Sequence changes in an antibody Fv against a ribonuclease P protein

An arginine on a loop of the target, the ribonuclease P protein component from Lentisphaerota, lies within reach of both chains of the antibody Fv examined here. The surrounding site combines further arginines and lysines with hydrophobic strand residues. All structures and binding outcomes come from prediction, and none is measured.

Target sequence: MGRDPVQFGKATLKKEEKLCLHSEFDYVRCSGREFPGRLMLMVVAESPNPSGGIPRFGVICSRRFSGKAVIRNRARRLIKESFRLIKNNIRPCNVLFITRKALLGKKLLDVQKEMMYLLAKANFWIKND

Starting Fv: VH: QVQLVQSGAEVRKPGASVTVSCKTSGYTFTDYEMVWVRQAPGQGLEWMGVILVEDGRAYFAQKFKGRVTLTRDTSTSTVFMELSSLRSDDTAIYYCARESRPTERPYFYEYIDFWGQGTLVTVSS VL: DIVMTQSPLSLPVTPGEAASISCRSSQSLEEILGYTYLDWYLQKPGQSPQLLIYLNSIRFTGVPHRFSGSGSGTEFTLKISRVEAEDVGVYYCMQDDDPPTFGQGTKVEIK

Predicted complex (target, then binder):
């Protein structure tokens, strides 16, 4: 596995896999469980869709993380790319990732490792055999 | 119990440098960030910077970039703030302060929960 | 940098009175998950600052219920429902953007 990020199956990211509406963020805030990491806080809730659904994510990257838009956009891309590479091993959920300052200057593998760890701790990670 | 104990008062001339230490105890040093805040005599609080204690990276308010260095020694659980090219308006009490998370929801926020006793740095000719 | 402006700068009170401290930001503060990143601190005479309120409205552990915070956008208020003698000191608001900035302080004292 070396230092490169691991891709689990098909990794095309679809529009429906992103949380977009204010109400969707509110749902996770009100219903979710919080799992703090060093690079990010993860807030994860069960999918509100009773027929199951897919794992869906949102990113919160505030001016507290960085006042510089280019830096915030890089952090959002790292979270998005990390999620894209591992999503086939995530149970249906609605999950928010809130960036922390320690994420500054980190690389995709660092973000992916912590994201996998947090999802496993929350019992949303599907192990492959 | 959490303690942040700072080094003693310092007197310097303009153009010199000063280092203030902040020794911690009562918690896992590398799990928390350390903020530095100063307070000039009779004035308010001014945020200077933060050190990410685990890896040693530091970030500063623009006003202090180039003059402040933040370091730490994990073997002694101590953070150091060095301010260089001192000016008379750098006379202030300098505080180290720990950044932590709430123990109840919402857990996502970080706030300053423990402060050192402060270190007076006087810059005079 | 966001400038935080407090009023009043000095607030003499009689014990048992309510007190209200305003804090205004030079631009609208960011709201994340329904919370505004604004904190209130008290610095009692001769002491280091101590946290009172975080996320605009949440009391820090051990802070009496007579303290409450509210506001949104650019206008924020700290209220003390019944001031006690131990409440004297200088109150600061702080916004938590990059970089964090404090208001200039409001000195509360017994008259």
């Amino acid at each position: 596995m070396g230092r490169d990020p691991v891709q689990f199956g098909k990794a095309t990211l679809k529009k429906e896999e992103k949380l977009c509406l204010h109400s969707e963020f509110d749902y996770v805030r009100c219903s979710g469980r919080e799992f703090p990491g060093r690079l990010m806080l993860m807030v994860v809730a069960e999918s509100p869709n009773p027929s199951g659904g897919i794992p869906r994510f949102g990113v919160i990257c505030s001016r507290r993380f960085s006042g510089k838009a280019v830096i915030r956009n890089r952090a959002r891309r790292l979270i998005k790319e990390s999620f894209r590479l591992i999503k086939n091993n995530i149970r249906p959920c609605n999950v928010l990732f809130i960036t922390r300052k320690a994420l500054l200057g980190k690389k995709l593998l660092d973000v992916q490792k912590e994201m996998m760890y947090l999802l496993a701790k929350a019992n949303f990670w599907i192990k492959n055999d | 119990q959490v303690q942040l104990v700072q080094s003693g008062a310092e007197v310097r001339k303009p153009g010199a440098s000063v280092t203030v230490s902040c020794k911690t105890s009562g918690y896992t040093f590398t799990d928390y960030e350390m903020v530095w805040v100063r307070q000039a005599p009779g004035q308010g609080l001014e945020w200077m910077g933060v050190i990410l204690v685990e890896d040693g990276r530091a970030y500063f308010a623009q006003k202090f970039k180039g003059r402040v260095t933040l370091t730490r020694d994990t073997s002694t659980s101590t953070v150091f703030m060095e301010l260089s090219s001192l000016r008379s308006d750098d006379t202030a009490i300098y505080y180290c302060a720990r950044e932590s998370r709430p123990t109840e929801r919402p857990y996502f926020y970080e706030y300053i929960d423990f402060w050192g006793q402060g270190t007076l740095v006087t810059v005079s000719s | 940098d966001i400038v935080m402006t407090q009023s009043p700068l000095s607030l003499p009170v009689t014990p048992g009175e309510a007190a209200s401290i305003s804090c205004r930001s030079s631009q609208s503060l960011e709201e994340i998950l329904g919370y505004t990143y604004l904190d209130w601190y008290l610095q009692k005479p001769g002491q280091s600052p101590q946290l009172l309120i975080y996320l605009n409205s949440i009391r820090f552990t051990g802070v009496p219920h007579r303290f409450s915070g509210s506001g949104s956008g650019t206008e924020f208020t700290l209220k003390i429902s019944r001031v006690e003698a131990e409440d004297v000191g200088v109150y600061y608001c702080m916004q938590d953007d990059d970089p964090p900035t404090f208001g200039q302080g409001t000195k509360v004292e017994i008259k």

Numbering is sequential along each chain and follows no antibody scheme, making the loop arginine target Arg64. Each mutant is compared with the parent sequence, the best design up to that point.

When heavy-chain Glu33→Tyr / light-chain Asp96→Asn is applied, predicted binding goes up. In CDR-H1, Glu33 has no steady contact, whereas Tyr33 hydrogen-bonds to the backbone of target Ala102. In CDR-L3, Asn96 stays against target Arg64 but trades a salt bridge for a hydrogen bond. Light-chain Asp98 also gains contact with Arg64 and a salt bridge to target Lys101. Neither change can be credited alone, and both are carried forward.

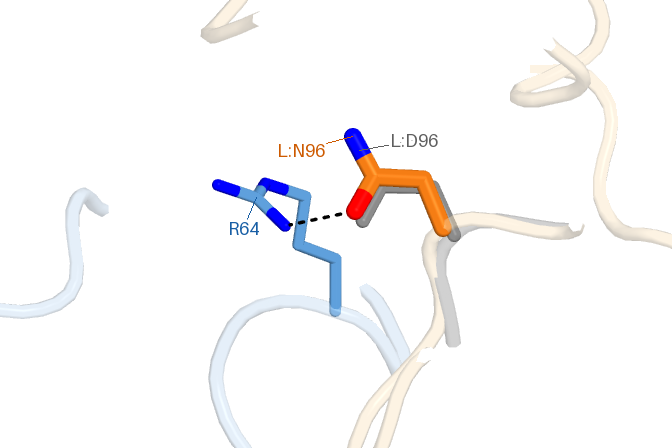
Light-chain Asp96→Asn beside target Arg64, with the old side chain gray, the new one orange and the target blue. Here and below, any dashes link polar atoms that lie close in one sampled model; the text follows the consensus of the predictions, so the two can differ.

The Fv with light-chain Ser28→Pro / Tyr37→Leu / Asn96→Asp is predicted to be comparable to the parent sequence. In CDR-L1, Pro28 loses a backbone hydrogen bond to target Arg63, while Leu37 still rests against target Arg64. Asp96 recovers its salt bridge as light-chain Asp98 gives up its new contacts. Gains and losses may cancel, and the parent sequence stands.

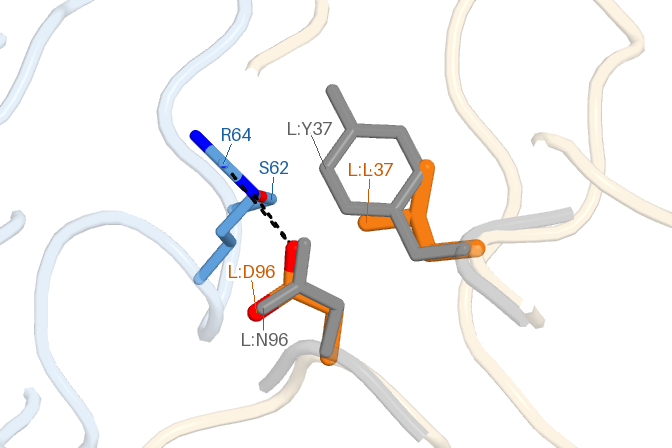
Light-chain Asn96→Asp / Tyr37→Leu with target Ser62 and Arg64.

Relative to the parent sequence, heavy-chain Leu52→Pro / Arg105→Asp / light-chain Asp97→Glu lowers predicted affinity. Pro52 in CDR-H2 retains little of leucine's packing against target Lys101 and Ala102, and Asp105 in CDR-H3 loses the hydrogen bond to the target Gly32 backbone. Glu97 preserves the salt bridge to target Arg63, so the heavy-chain changes are the likelier cause, although the pose also shifts.

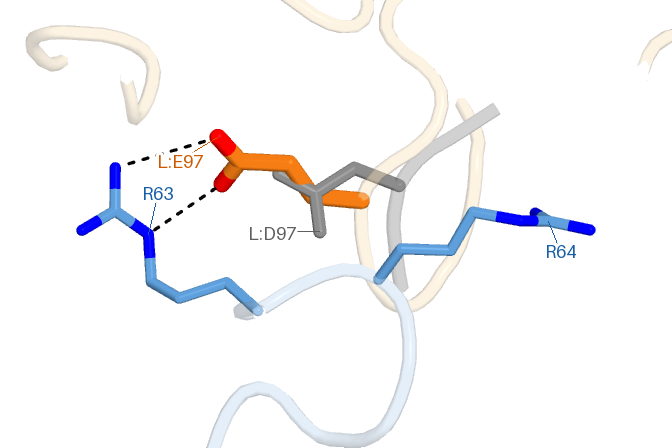
Light-chain Asp97→Glu with target Arg63 and Arg64.

For heavy-chain Phe108→Ser, the computed verdict is strongly destabilizing for binding. This CDR-H3 phenylalanine covers target Leu41 and Ile98, hydrophobic strand residues that a small polar serine probably cannot shield. The mutant cannot be placed reliably on the target.

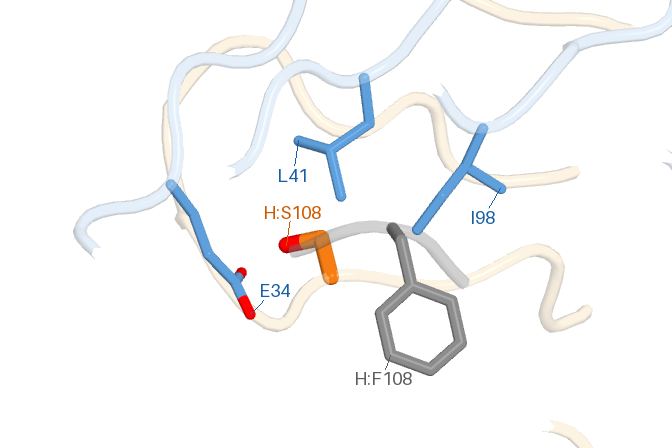
Heavy-chain Phe108→Ser overlaid on the parent pose, with target Glu34, Leu41 and Ile98.

The mutant with heavy-chain Tyr33→Glu / Arg101→Ile / light-chain Asn96→Asp is predicted to underperform the parent sequence. Glu33 exchanges the hydrogen bond to target Ala102 for a salt bridge with target Arg38, and Asp96 pairs with target Arg64. In CDR-H3, Ile101 still touches target Pro36 but no longer meets target Arg100. Adding charge pairs and removing a like-charge approach apparently do not make up for the lost contacts.

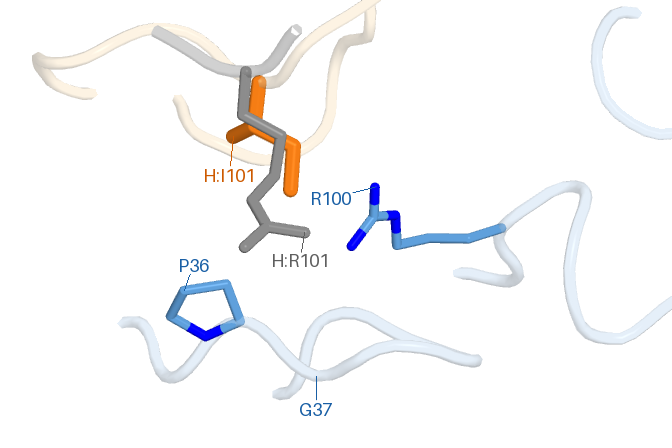
Heavy-chain Arg101→Ile with target Pro36, Gly37 and Arg100.

If heavy-chain Tyr107→Phe / light-chain Leu33→Val / Asp97→Trp is applied, predicted binding falls sharply. In the parent sequence, Tyr107 contacts target Glu34, Leu33 lies against target Arg29 and Ile60, and Asp97 pairs with target Arg63. Tryptophan removes that charge and valine shortens the hydrophobic reach, but without a dependable pose the loss cannot be assigned.

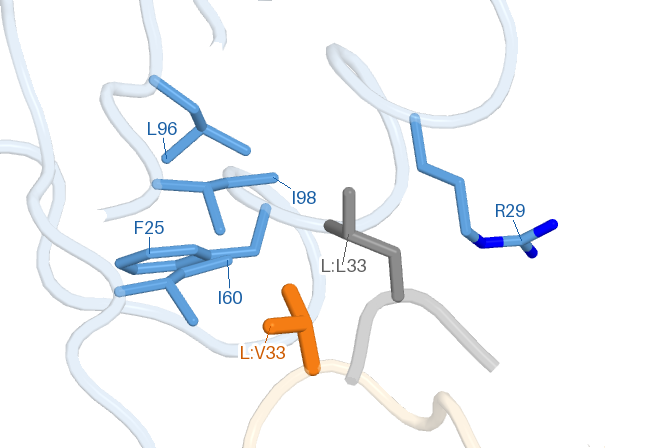
Light-chain Leu33→Val overlaid on the parent pose, with target Phe25, Arg29 and Ile60.

With the parent sequence as baseline, heavy-chain Val53→Pro / light-chain Tyr37→Glu greatly lowers predicted affinity. Position 53 in CDR-H2 makes no lasting target contact with either side chain. Glu37 lies against target Arg64 as tyrosine does, without forming a salt bridge. Light-chain Asp98 loses its pairing with target Lys101, but the contacts hardly explain so large a drop.

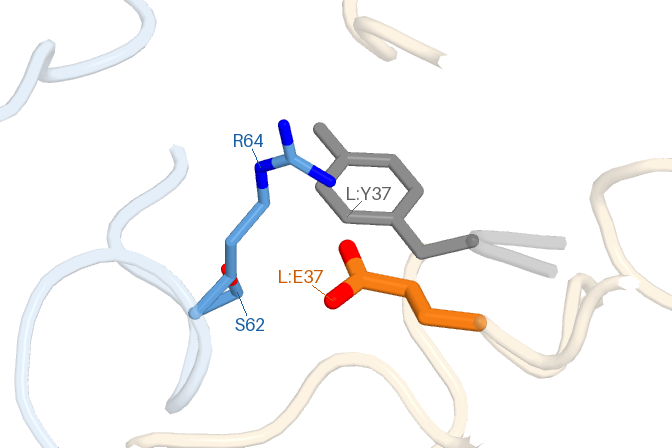
Light-chain Tyr37→Glu with target Ser62 and Arg64.

The Fv with heavy-chain Pro106→Glu is a far weaker predicted binder than the parent sequence, and its pose is uncertain. Pro106 only grazes target Glu34, so its value may lie in restraining CDR-H3. Repulsion between the two glutamates could also contribute.

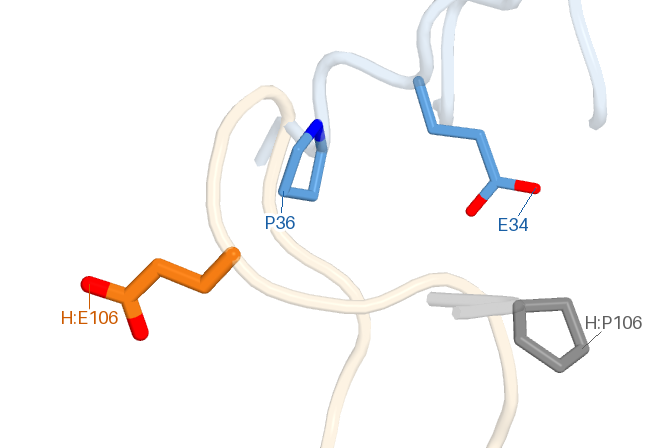
Heavy-chain Pro106→Glu overlaid on the parent pose, with target Glu34 and Pro36.

The change heavy-chain Glu54→Trp is computed to destabilize binding. In CDR-H2, tryptophan maintains contact with target Arg38 but cannot reproduce glutamate's salt bridge, and heavy-chain Tyr33 loses its hydrogen bond to target Ala102. Bulk appears a poor substitute for charge here.

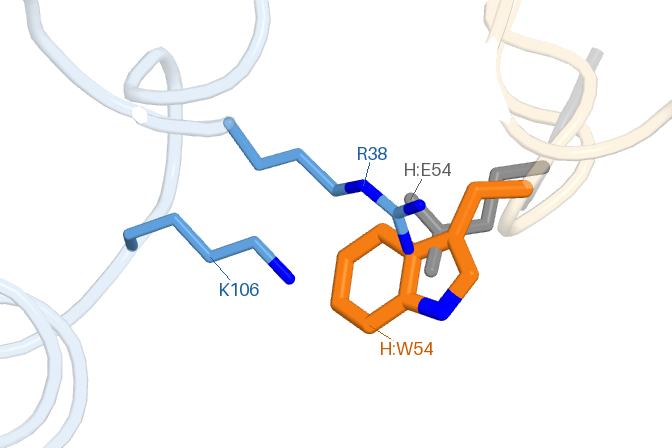
Heavy-chain Glu54→Trp with target Arg38 and Lys106.

On assessment, heavy-chain Asp31→Pro / light-chain Ile32→Gly / Leu33→Ile falls far short of the parent sequence in predicted binding. Asp31 of CDR-H1 pairs with target Arg38 in the parent, while Ile32 and Leu33 of CDR-L1 both lean on target Ile60. Lost charge, lost packing and altered loop flexibility are all plausible causes, and no reliable pose is available to separate them.

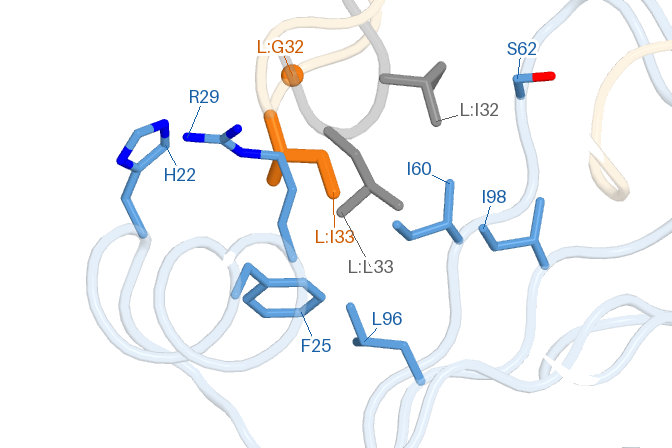
Light-chain Ile32→Gly / Leu33→Ile overlaid on the parent pose, with target Arg29, Ile60 and Ser62.

When heavy-chain Pro106→Tyr is applied, predicted binding drops steeply, and the pose is again unresolved. An uncharged aromatic residue thus fares like glutamate beside target Glu34. This suggests that losing proline's backbone constraint matters more than charge repulsion.

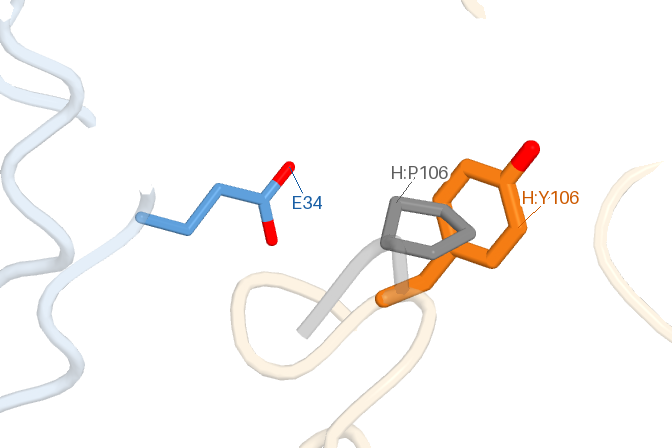
Heavy-chain Pro106→Tyr overlaid on the parent pose, with target Glu34.

The Fv with heavy-chain Val53→Pro / Tyr107→Arg / light-chain Tyr37→Glu is a stronger predicted binder than the parent sequence. Arg107 in CDR-H3 keeps tyrosine's packing and backbone hydrogen bond with target Glu34. It adds a salt bridge to that residue, a hydrogen bond to its backbone and contact with target Pro36. Pro53 still makes no steady contact.

Around target Arg64, light-chain Glu37 now forms a salt bridge, heavy-chain Tyr109 makes contact and the heavy-chain Phe108 backbone forms a hydrogen bond. In exchange, Arg64 loses its salt bridge with heavy-chain Glu99 and its hydrogen bond with light-chain Asn96, and Phe108 leaves target Leu41. Because the other two changes fare badly as a pair, Arg107 accounts for the reversal in this background, probably by anchoring the loop at Glu34. All three are carried forward.

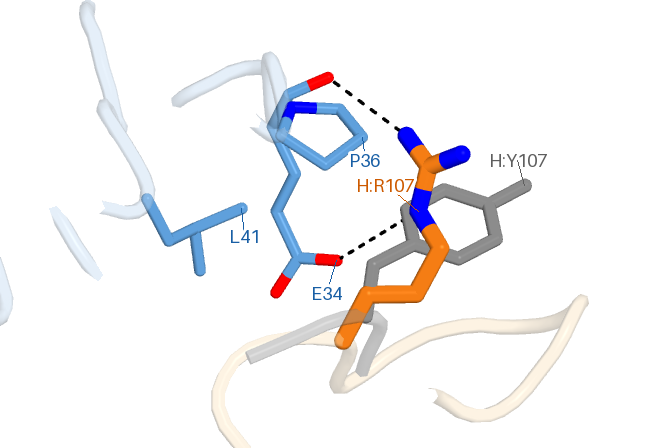
Heavy-chain Tyr107→Arg with target Glu34, Pro36 and Leu41.

Against the new parent sequence, heavy-chain Arg101→Trp / Phe108→Glu greatly lowers predicted affinity and leaves no trustworthy pose. In the parent, Arg101 lies against target Pro36 and Arg100 and hydrogen-bonds to the target Gly37 backbone, while Phe108 covers target Ile98. A carboxylate on that hydrophobic surface is probably costly, consistent with the serine mutant, although Trp101 may share responsibility.

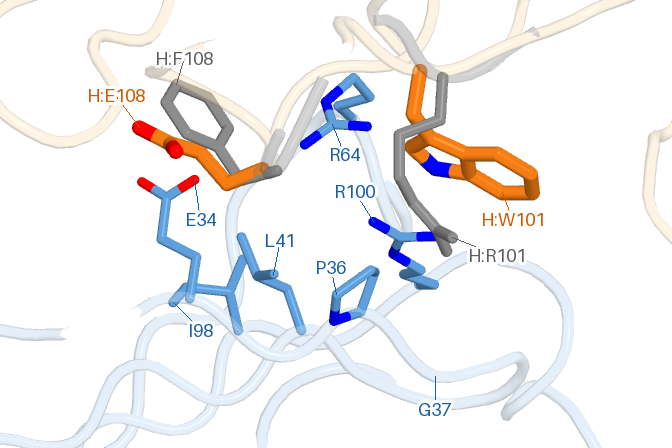
Heavy-chain Arg101→Trp / Phe108→Glu overlaid on the parent pose, with target Pro36, Gly37, Ile98 and Arg100.

For heavy-chain Glu110→Asp, the computed verdict is stabilizing for binding. Both acids form salt bridges from CDR-H3 to target Arg64 and Arg100, so the contacts do not explain the gain. The shorter side chain may hold the same pairings with less loss of freedom. The change is kept.

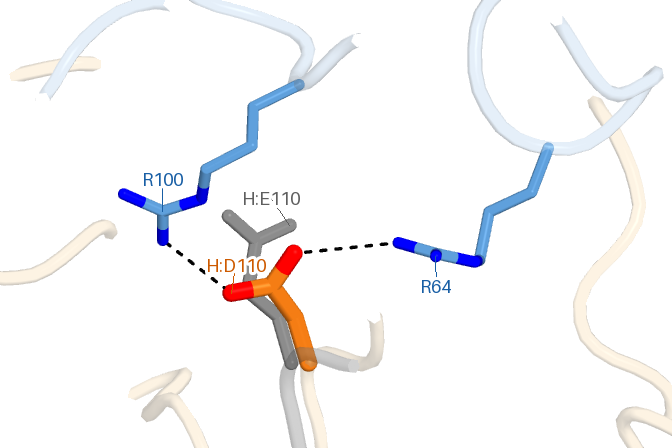
Heavy-chain Glu110→Asp with target Arg64 and Arg100.

The best design combines heavy-chain Glu33→Tyr / Val53→Pro / Tyr107→Arg / Glu110→Asp with light-chain Tyr37→Glu / Asp96→Asn. It is predicted to bind far better than the starting Fv, and its interface is modelled with confidence.

Final Fv: VH: QVQLVQSGAEVRKPGASVTVSCKTSGYTFTDYYMVWVRQAPGQGLEWMGVILPEDGRAYFAQKFKGRVTLTRDTSTSTVFMELSSLRSDDTAIYYCARESRPTERPRFYDYIDFWGQGTLVTVSS VL: DIVMTQSPLSLPVTPGEAASISCRSSQSLEEILGYTELDWYLQKPGQSPQLLIYLNSIRFTGVPHRFSGSGSGTEFTLKISRVEAEDVGVYYCMQNDDPPTFGQGTKVEIK

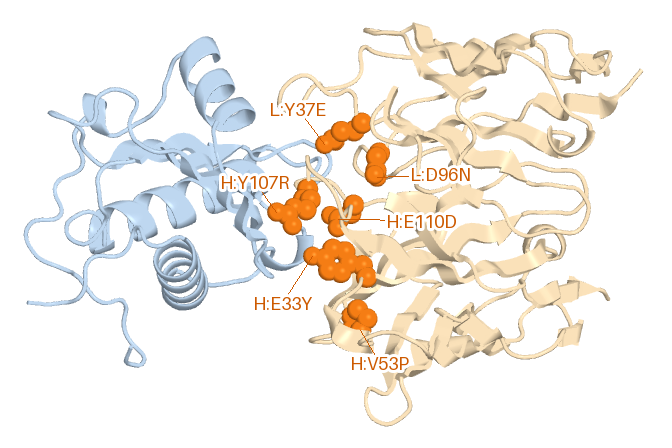
The final complex, with the target pale blue, the Fv pale orange and side chains that differ from the start as orange spheres.

The predictions favor well-placed acids around the target's loop arginines: heavy-chain Asp110 for Arg64 and Arg100, light-chain Asp97 for Arg63, and light-chain Glu37 for Arg64. Glu37 is supported only alongside heavy-chain Arg107, whose positive charge complements target Glu34. They also favor hydrophobic cover, with heavy-chain Phe108 on target Ile98, light-chain Ile32 and Leu33 on target Ile60, and heavy-chain Leu52 on target Lys101 and Ala102. Nearby, heavy-chain Tyr33, favored together with light-chain Asn96, hydrogen-bonds to the target backbone.

The predictions argue against replacing heavy-chain Pro106, placing a polar residue at heavy-chain position 108, or exchanging heavy-chain Glu54 for tryptophan. Although the site is strongly basic, added negative charge does not by itself ensure better predicted binding.